A minibinder against an aminomethyltransferase folate-binding domain-containing protein

The surface that the binder covers on this aminomethyltransferase folate-binding domain-containing protein is built mostly from strands, with loops and a little helix alongside, and mixes nonpolar side chains with polar and charged ones. The binder is a helical protein of 72 residues. All structures and binding outcomes here are computed, not measured.

Target sequence: MPVTYAARHVLEDHISGFEATPNPHHLAILRAVSVFSVLAHQGHEADIDEALTTLEDVHVRVCGPGEWLVVSEIVAADTIARQLADLGANRASFVDQTDGRVVLQIHGPKVRAILGKCTALDLHADLFEIGQSTNCQICHVAANLARTGQDSFEIIVMRSFAGFLFDELREMGREFALTAGFA

Starting binder: GESEEEREERLFFIFEIIADILLQLGITDEEEMREAAREMLEKAGYSDEEFEELLESFYQFLRYHYGDYFRQ

Predicted complex (target, then binder):
């Protein structure tokens, strides 16, 4: 039987002692989420962009030209891998980054004030629409930022940066009593 | 035009993909690592000259983010 150490989340030590009471501002850490990176080969950016729209029960996060993350809280990584393999290895490369990325969700009425302390990206609601995503720097860390609702955002960050980013976001949210917890 | 920041973000994205491939395949041999990086950068549209210019940056990326796994 495998040793259970492999199931430990990278942020478990960072969250200890901060688990939430109810609060309108919250930073959630997702555990049960699949993440794949997709890189279109040169000349196939539009083909892959269109093909990605055919995937079911996933969210496609734009990272840059020919670069996406495919994220799902519902679909298992094996299923996503099979769907991506059907796109053709000669048009795109894709990698299961589920263990290499951390997905955070942050929400609250003042969420843009919290994020605005950490990013130069203009998060004004008329300029950054629900469903929109982009790569940017958050607290000097490269991340993907998506707006998922009226006052909610999702952040995908490399595992090696996740502890720093998580701690910075909690510090930036202290004036709003930001809580944090596993989702 | 691609800004310098956009170029660095694209390279970071590609380097992450290469690193994950190396980890999943258990590749630690320097020549195999170099060839994997060359193939991925070529697929992404970089010339052999650009690859040679980026190789040290890629190795610095691996050392910084993946520690000793990719040493040597």
């Amino acid at each position: 039987m495998p040793v259970t150490y492999a199931a430990r989340h990278v942020l478990e030590d960072h969250i200890s002692g901060f688990e939430a009471t109810p609060n309108p501002h919250h930073l959630a850490i997702l555990r049960a989420v699949s993440v794949f990176s997709v890189l279109a080969h040169q000349g196939h950016e539009a083909d892959i962009d269109e093909a990605l729209t055919t995937l079911e029960d996933v969210h496609v996060r734009v990272c840059g030209p020919g670069e996406w993350l495919v994220v799902s809280e519902i679909v298992a990584a094996d299923t996503i891998a099979r769907q991506l393999a059907d796109l053709g290895a000669n048009r795109a490369s894709f990698v299961d980054q589920t263990d290499g990325r951390v997905v955070l969700q942050i929400h609250g009425p003042k969420v843009r004030a919290i994020l605005g302390k950490c990013t130069a990206l203009d998060l004004h609601a008329d300029l950054f629409e629900i469903g929109q995503s982009t790569n940017c720097q958050i607290c000097h860390v490269a991340a993907n930022l998506a707006r998922t609702g009226q006052d909610s955002f999702e952040i995908i960050v490399m595992r090696s940066f996740a502890g720093f980013l998580f701690d910075e976001l909690r510090e930036m949210g202290r004036e709003f009593a930001l809580t944090a917890g596993f989702a | 035009g691609e800004s310098e920041e956009e170029r660095e973000e694209r390279l970071f994205f590609i380097f992450e993909i290469i690193a994950d491939i190396l980890l999943q395949l258990g590749i630690t041999d320097e020549e195999e690592m170099r060839e994997a990086a060359r193939e991925m950068l070529e697929k992404a549209g970089y010339s052999d000259e650009e690859f040679e210019e980026l190789l040290e940056s890629f190795y610095q990326f691996l050392r910084y983010h993946y520690g000793d796994y990719f040493r040597q």

The binder's first helix lies across the target's strands, over Leu39 and Val95. Its second helix reaches the target loop at His41 and Gln42, and its third covers target Met158 and Phe161. Each step makes one change to the incumbent, the best design so far, and is judged against it.

Step 1 is F12L, in the first helix, where the phenylalanine rests against target Ala142, Met158 and Phe161. The result is a better predicted binder and becomes the incumbent. Leu12 has no lasting contact with the target, so the contacts do not explain the gain; perhaps a smaller side chain lets the helix settle more comfortably.

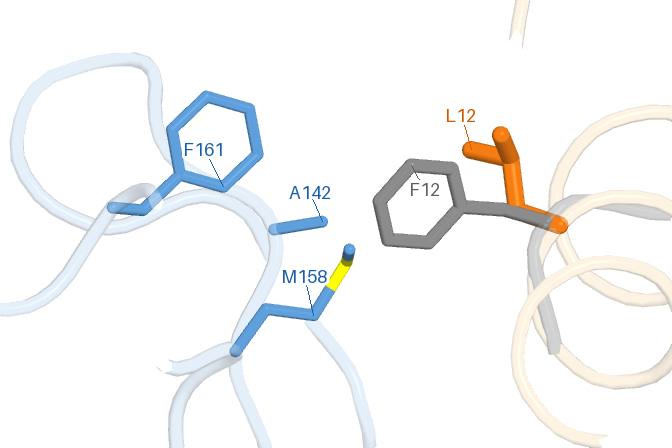
F12L beside target Ala142, Met158 and Phe161, with the old side chain gray, the new one orange and target residues blue. In every panel, a dashed line is a polar contact in that particular model; the discussion ignores those that don't recur across predictions.

Step 2, K43Q, alters a second-helix lysine that leans on target His41 and shares a backbone-to-backbone hydrogen bond with Gln42. This is a far poorer predicted binder, and the lysine stays. The complex cannot be modelled reliably, leaving it unclear whether the lost charge or the shorter reach matters.

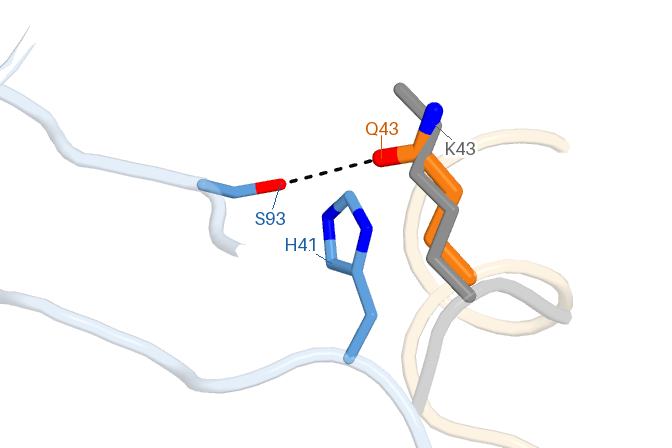
K43Q near target His41 and Ser93.

In step 3, M40H replaces a second-helix methionine that lies against target Leu39 and Ser93. A much poorer predicted binder results, and it is dropped. No dependable placement emerges, but a rigid, polar ring plausibly fits badly beside the target leucine.

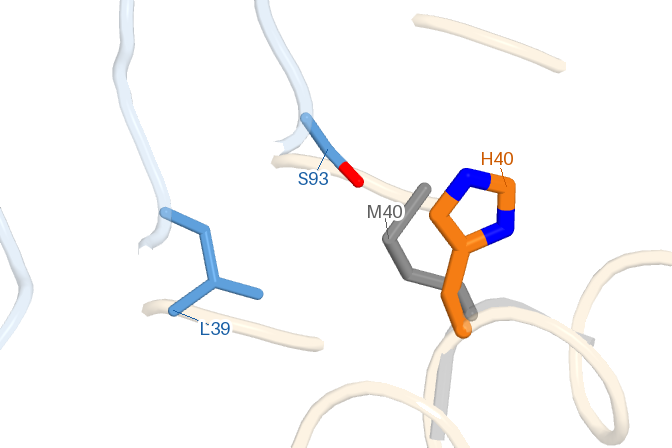
M40H with target Leu39 and Ser93.

Step 4 makes R10K in the first helix. The arginine lies against target Glu67, forms a salt bridge with it and hydrogen-bonds to the backbone of Pro65. Lysine gives a poorer predicted binder and is not kept. It still touches Glu67 but makes neither polar interaction, suggesting that charge alone cannot replace arginine's broad guanidinium group.

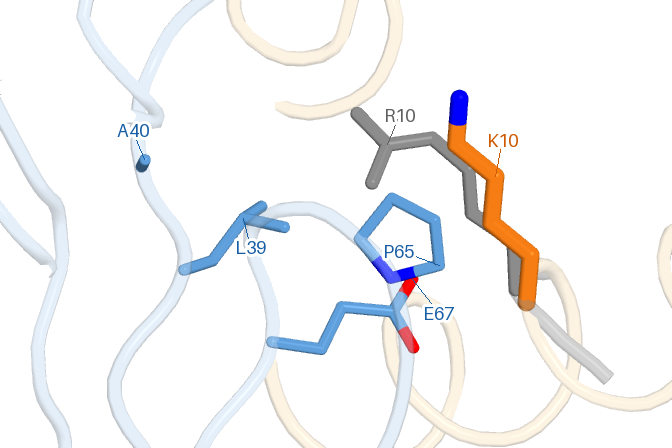
R10K near target Pro65 and Glu67.

Step 5 is E16N, at a first-helix glutamate whose only partner in the incumbent is target Met158. As a predicted binder the variant is about equal, so the incumbent stands. Asn16 keeps that contact and adds a backbone hydrogen bond to target Gln97, apparently with little net effect.

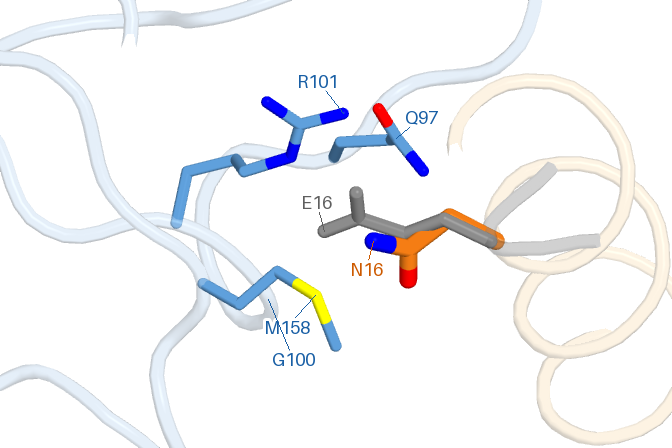
E16N among target Gln97, Arg101 and Met158.

Step 6, R10Y, returns to the arginine that engages target Glu67 and Pro65. The design is a far poorer predicted binder and is discarded. There is no trustworthy complex to inspect, although tyrosine cannot supply the salt bridge, which fits a preference for arginine here.

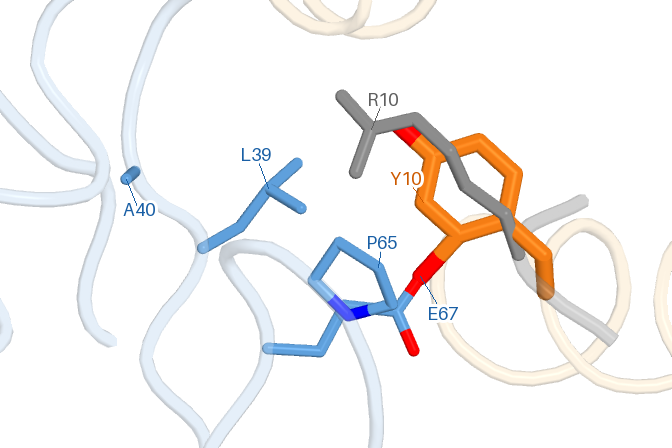
R10Y beside target Pro65 and Glu67.

With M40E, step 7 puts an acid where methionine meets target Leu39 and Ser93. It yields a poorer predicted binder, and Met40 remains. Glu40 hydrogen-bonds to Ser93 but gives up Leu39, and the new bond probably does not repay the loss of nonpolar contact.

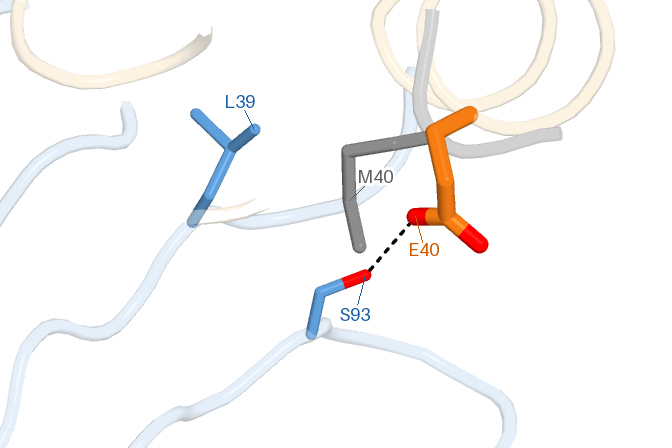
M40E next to target Leu39 and Ser93.

Step 8, K43S, shortens the lysine that sits against target His41 and Gln42. The predicted binder is poorer, so the change is set aside. Serine preserves both the His41 contact and the backbone bond to Gln42, which leaves the decline unexplained by contacts.

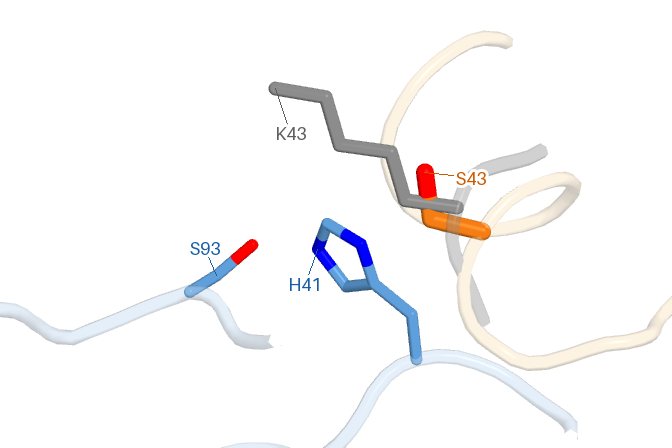
K43S with target His41 and Ser93.

Step 9 is I14K, at a first-helix isoleucine resting on target Leu39. This makes a much poorer predicted binder, and Ile14 is retained. The binder's placement becomes uncertain; a likely cause is the cost of pressing a charge against a hydrophobic side chain.

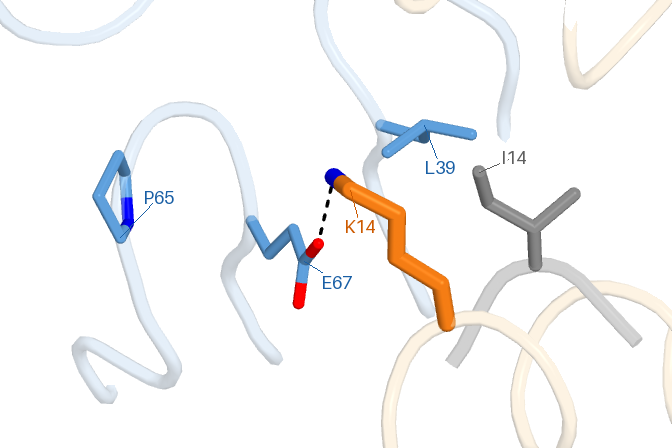
I14K near target Leu39, Pro65 and Glu67.

In step 10, M40I exchanges the methionine over target Leu39 and Ser93 for a branched side chain. It is neither a better nor a poorer predicted binder, and methionine stays. Ile40 only grazes those two residues. Taken with histidine and glutamate, this suggests that nonpolar character matters more here than close packing.

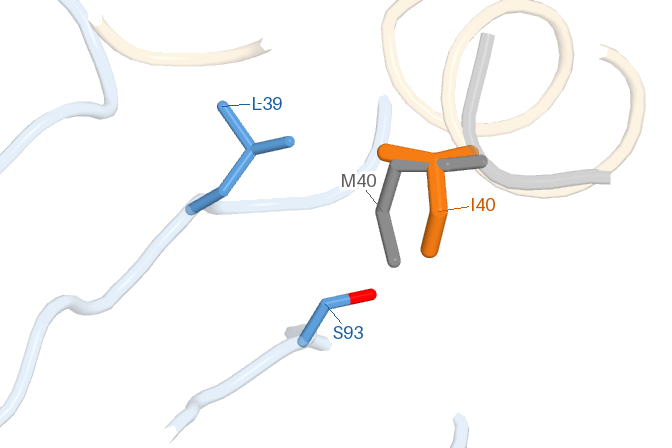
M40I beside target Leu39 and Ser93.

Step 11, I17F, enlarges a first-helix residue that touches target Ser37, Leu39 and Val95. Out comes a better predicted binder, and the incumbent is now F12L/I17F. Phe17 holds those contacts and also reaches target Val38, Ser93 and Phe94. Its broad ring seems to cover this stretch of strands more fully than isoleucine can.

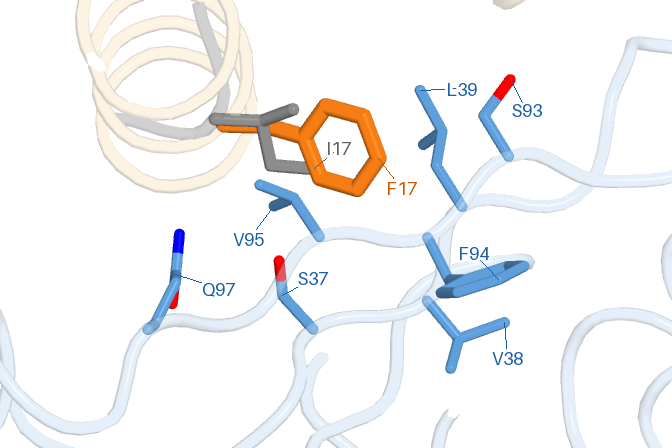
I17F with target Ser37, Val38, Leu39, Ser93, Phe94 and Val95.

Step 12 applies E16N to this incumbent, in which Glu16 contacts target Gln97, Arg101 and Met158 and forms a salt bridge with Arg101. Here it gives a poorer predicted binder and is rejected. Asn16 merely brushes these residues, although binder Leu12 gains a contact with Met158. The contrast with step 5 probably arises because there is now a salt bridge to lose.

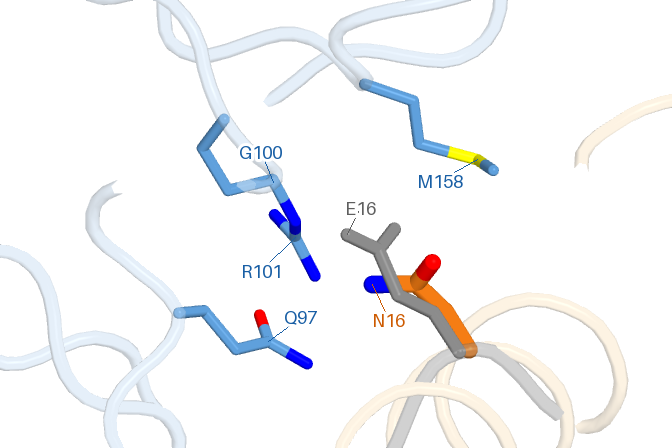
E16N near target Gln97, Gly100, Arg101 and Met158.

Step 13, K43G, removes the side chain that lies on target His41, beside the backbone bond to Gln42. The variant is a poorer predicted binder and goes no further. The bond survives, but the His41 contact disappears, and binder Met40 loses target Leu39 and Ser93. Glycine may loosen this part of the second helix.

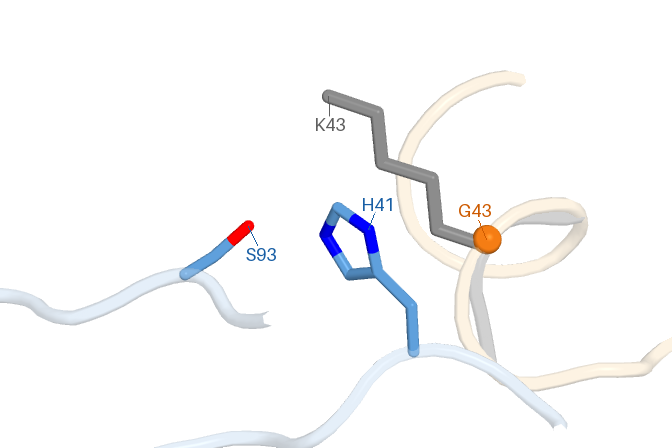
K43G beside target His41 and Ser93.

Step 14 is E9L, at a first-helix glutamate that touches target Cys136. Leucine makes a better predicted binder, so E9L/F12L/I17F takes over as incumbent. Leu9 keeps Cys136 and adds target Ala142, and these small, largely nonpolar strand residues presumably suit a hydrocarbon better than a carboxylate.

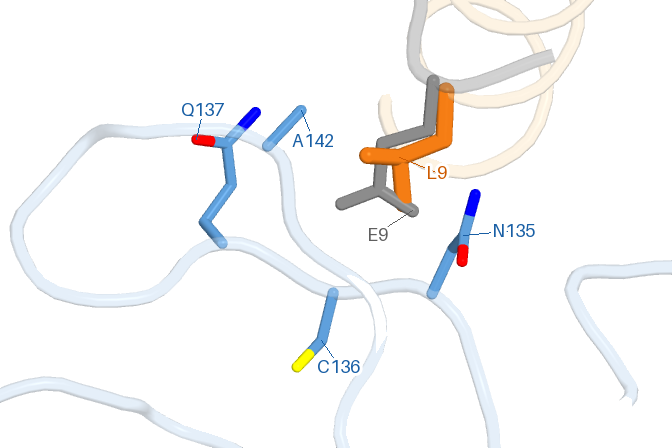
E9L with target Asn135, Cys136, Gln137 and Ala142.

In step 15, L9A trims the leucine that spans target Cys136 and Ala142. A poorer predicted binder follows, and Leu9 stays. Alanine makes no persistent contact, so the position appears to need reach as well as hydrophobicity.

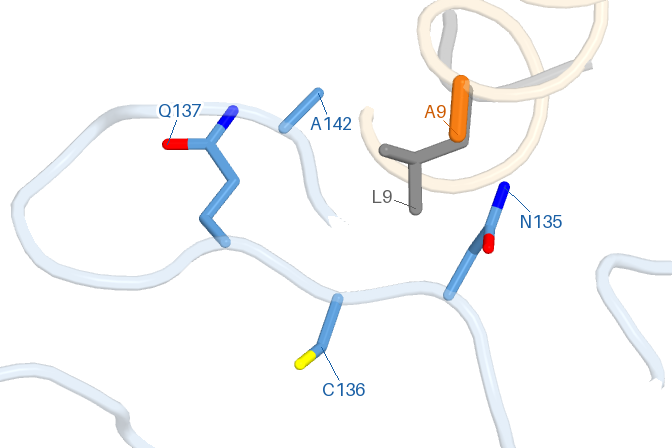
L9A near target Cys136 and Ala142.

Step 16, F13D, replaces a first-helix ring that lies against target Val38, Leu39, Cys63, Glu67 and Trp68. The result is a comparable predicted binder, and the incumbent holds. Asp13 forms a salt bridge with target Arg101 and a hydrogen bond to Asn135, but sits against the like-charged Glu67. Binder Leu9 picks up Asn135, while binder Arg10, Phe17 and Asp20 lose their packing against target Glu67, Val38 and Gln97, respectively. The polar gains seem roughly to offset the repulsion and lost packing.

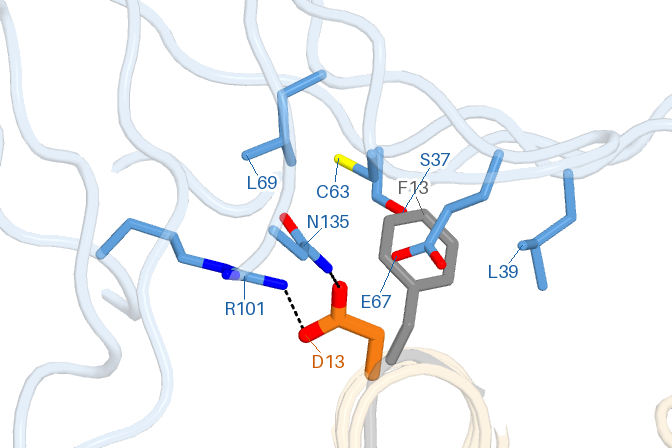
F13D among target Leu39, Cys63, Glu67, Arg101 and Asn135.

The best design overall is E9L/F12L/I17F, a far better predicted binder than the start, with a confidently modelled interface.

Final binder: GESEEERELRLLFIFEFIADILLQLGITDEEEMREAAREMLEKAGYSDEEFEELLESFYQFLRYHYGDYFRQ

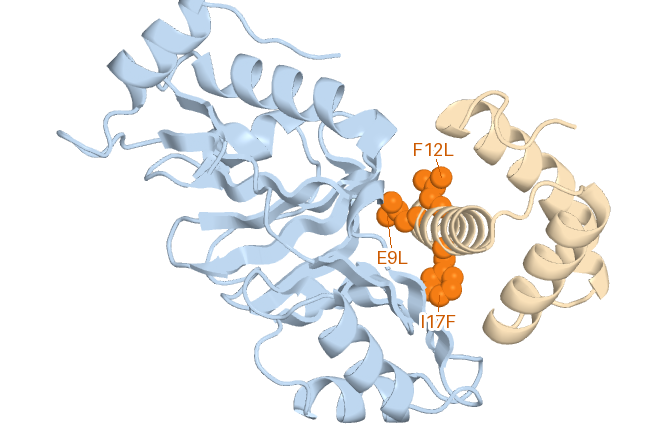
The final complex, with the target pale blue, the binder pale orange and the E9L/F12L/I17F side chains as orange spheres.

The predictions favor a first helix that lays sizeable nonpolar side chains on the target's strands: Phe17 across Leu39 and Val95, Ile14 on Leu39, and Leu9 on Cys136 and Ala142. Bulk does not help everywhere, since binder position 12 prefers leucine to phenylalanine, and position 13 accepts either an aromatic ring or an aspartate with polar partners. Arginine is favored at binder position 10 and glutamate at 16, although their salt bridges vary between models and are absent from the final one.

On the second helix, the predictions favor a nonpolar residue at 40 and lysine at 43, against the target's His41 loop. The rest of the interface goes untested: binder Asp20, Ile21 and Gln24 meet target Val95 through Gln97, and binder Phe61, Tyr64 and His65 cover the patch around target Met158 and Phe161. The binder changes to avoid are lysine at 14, histidine or glutamate at 40, lysine or tyrosine at 10, alanine at 9, and glutamine, serine or glycine at 43, along with asparagine at 16 where it would cost a salt bridge.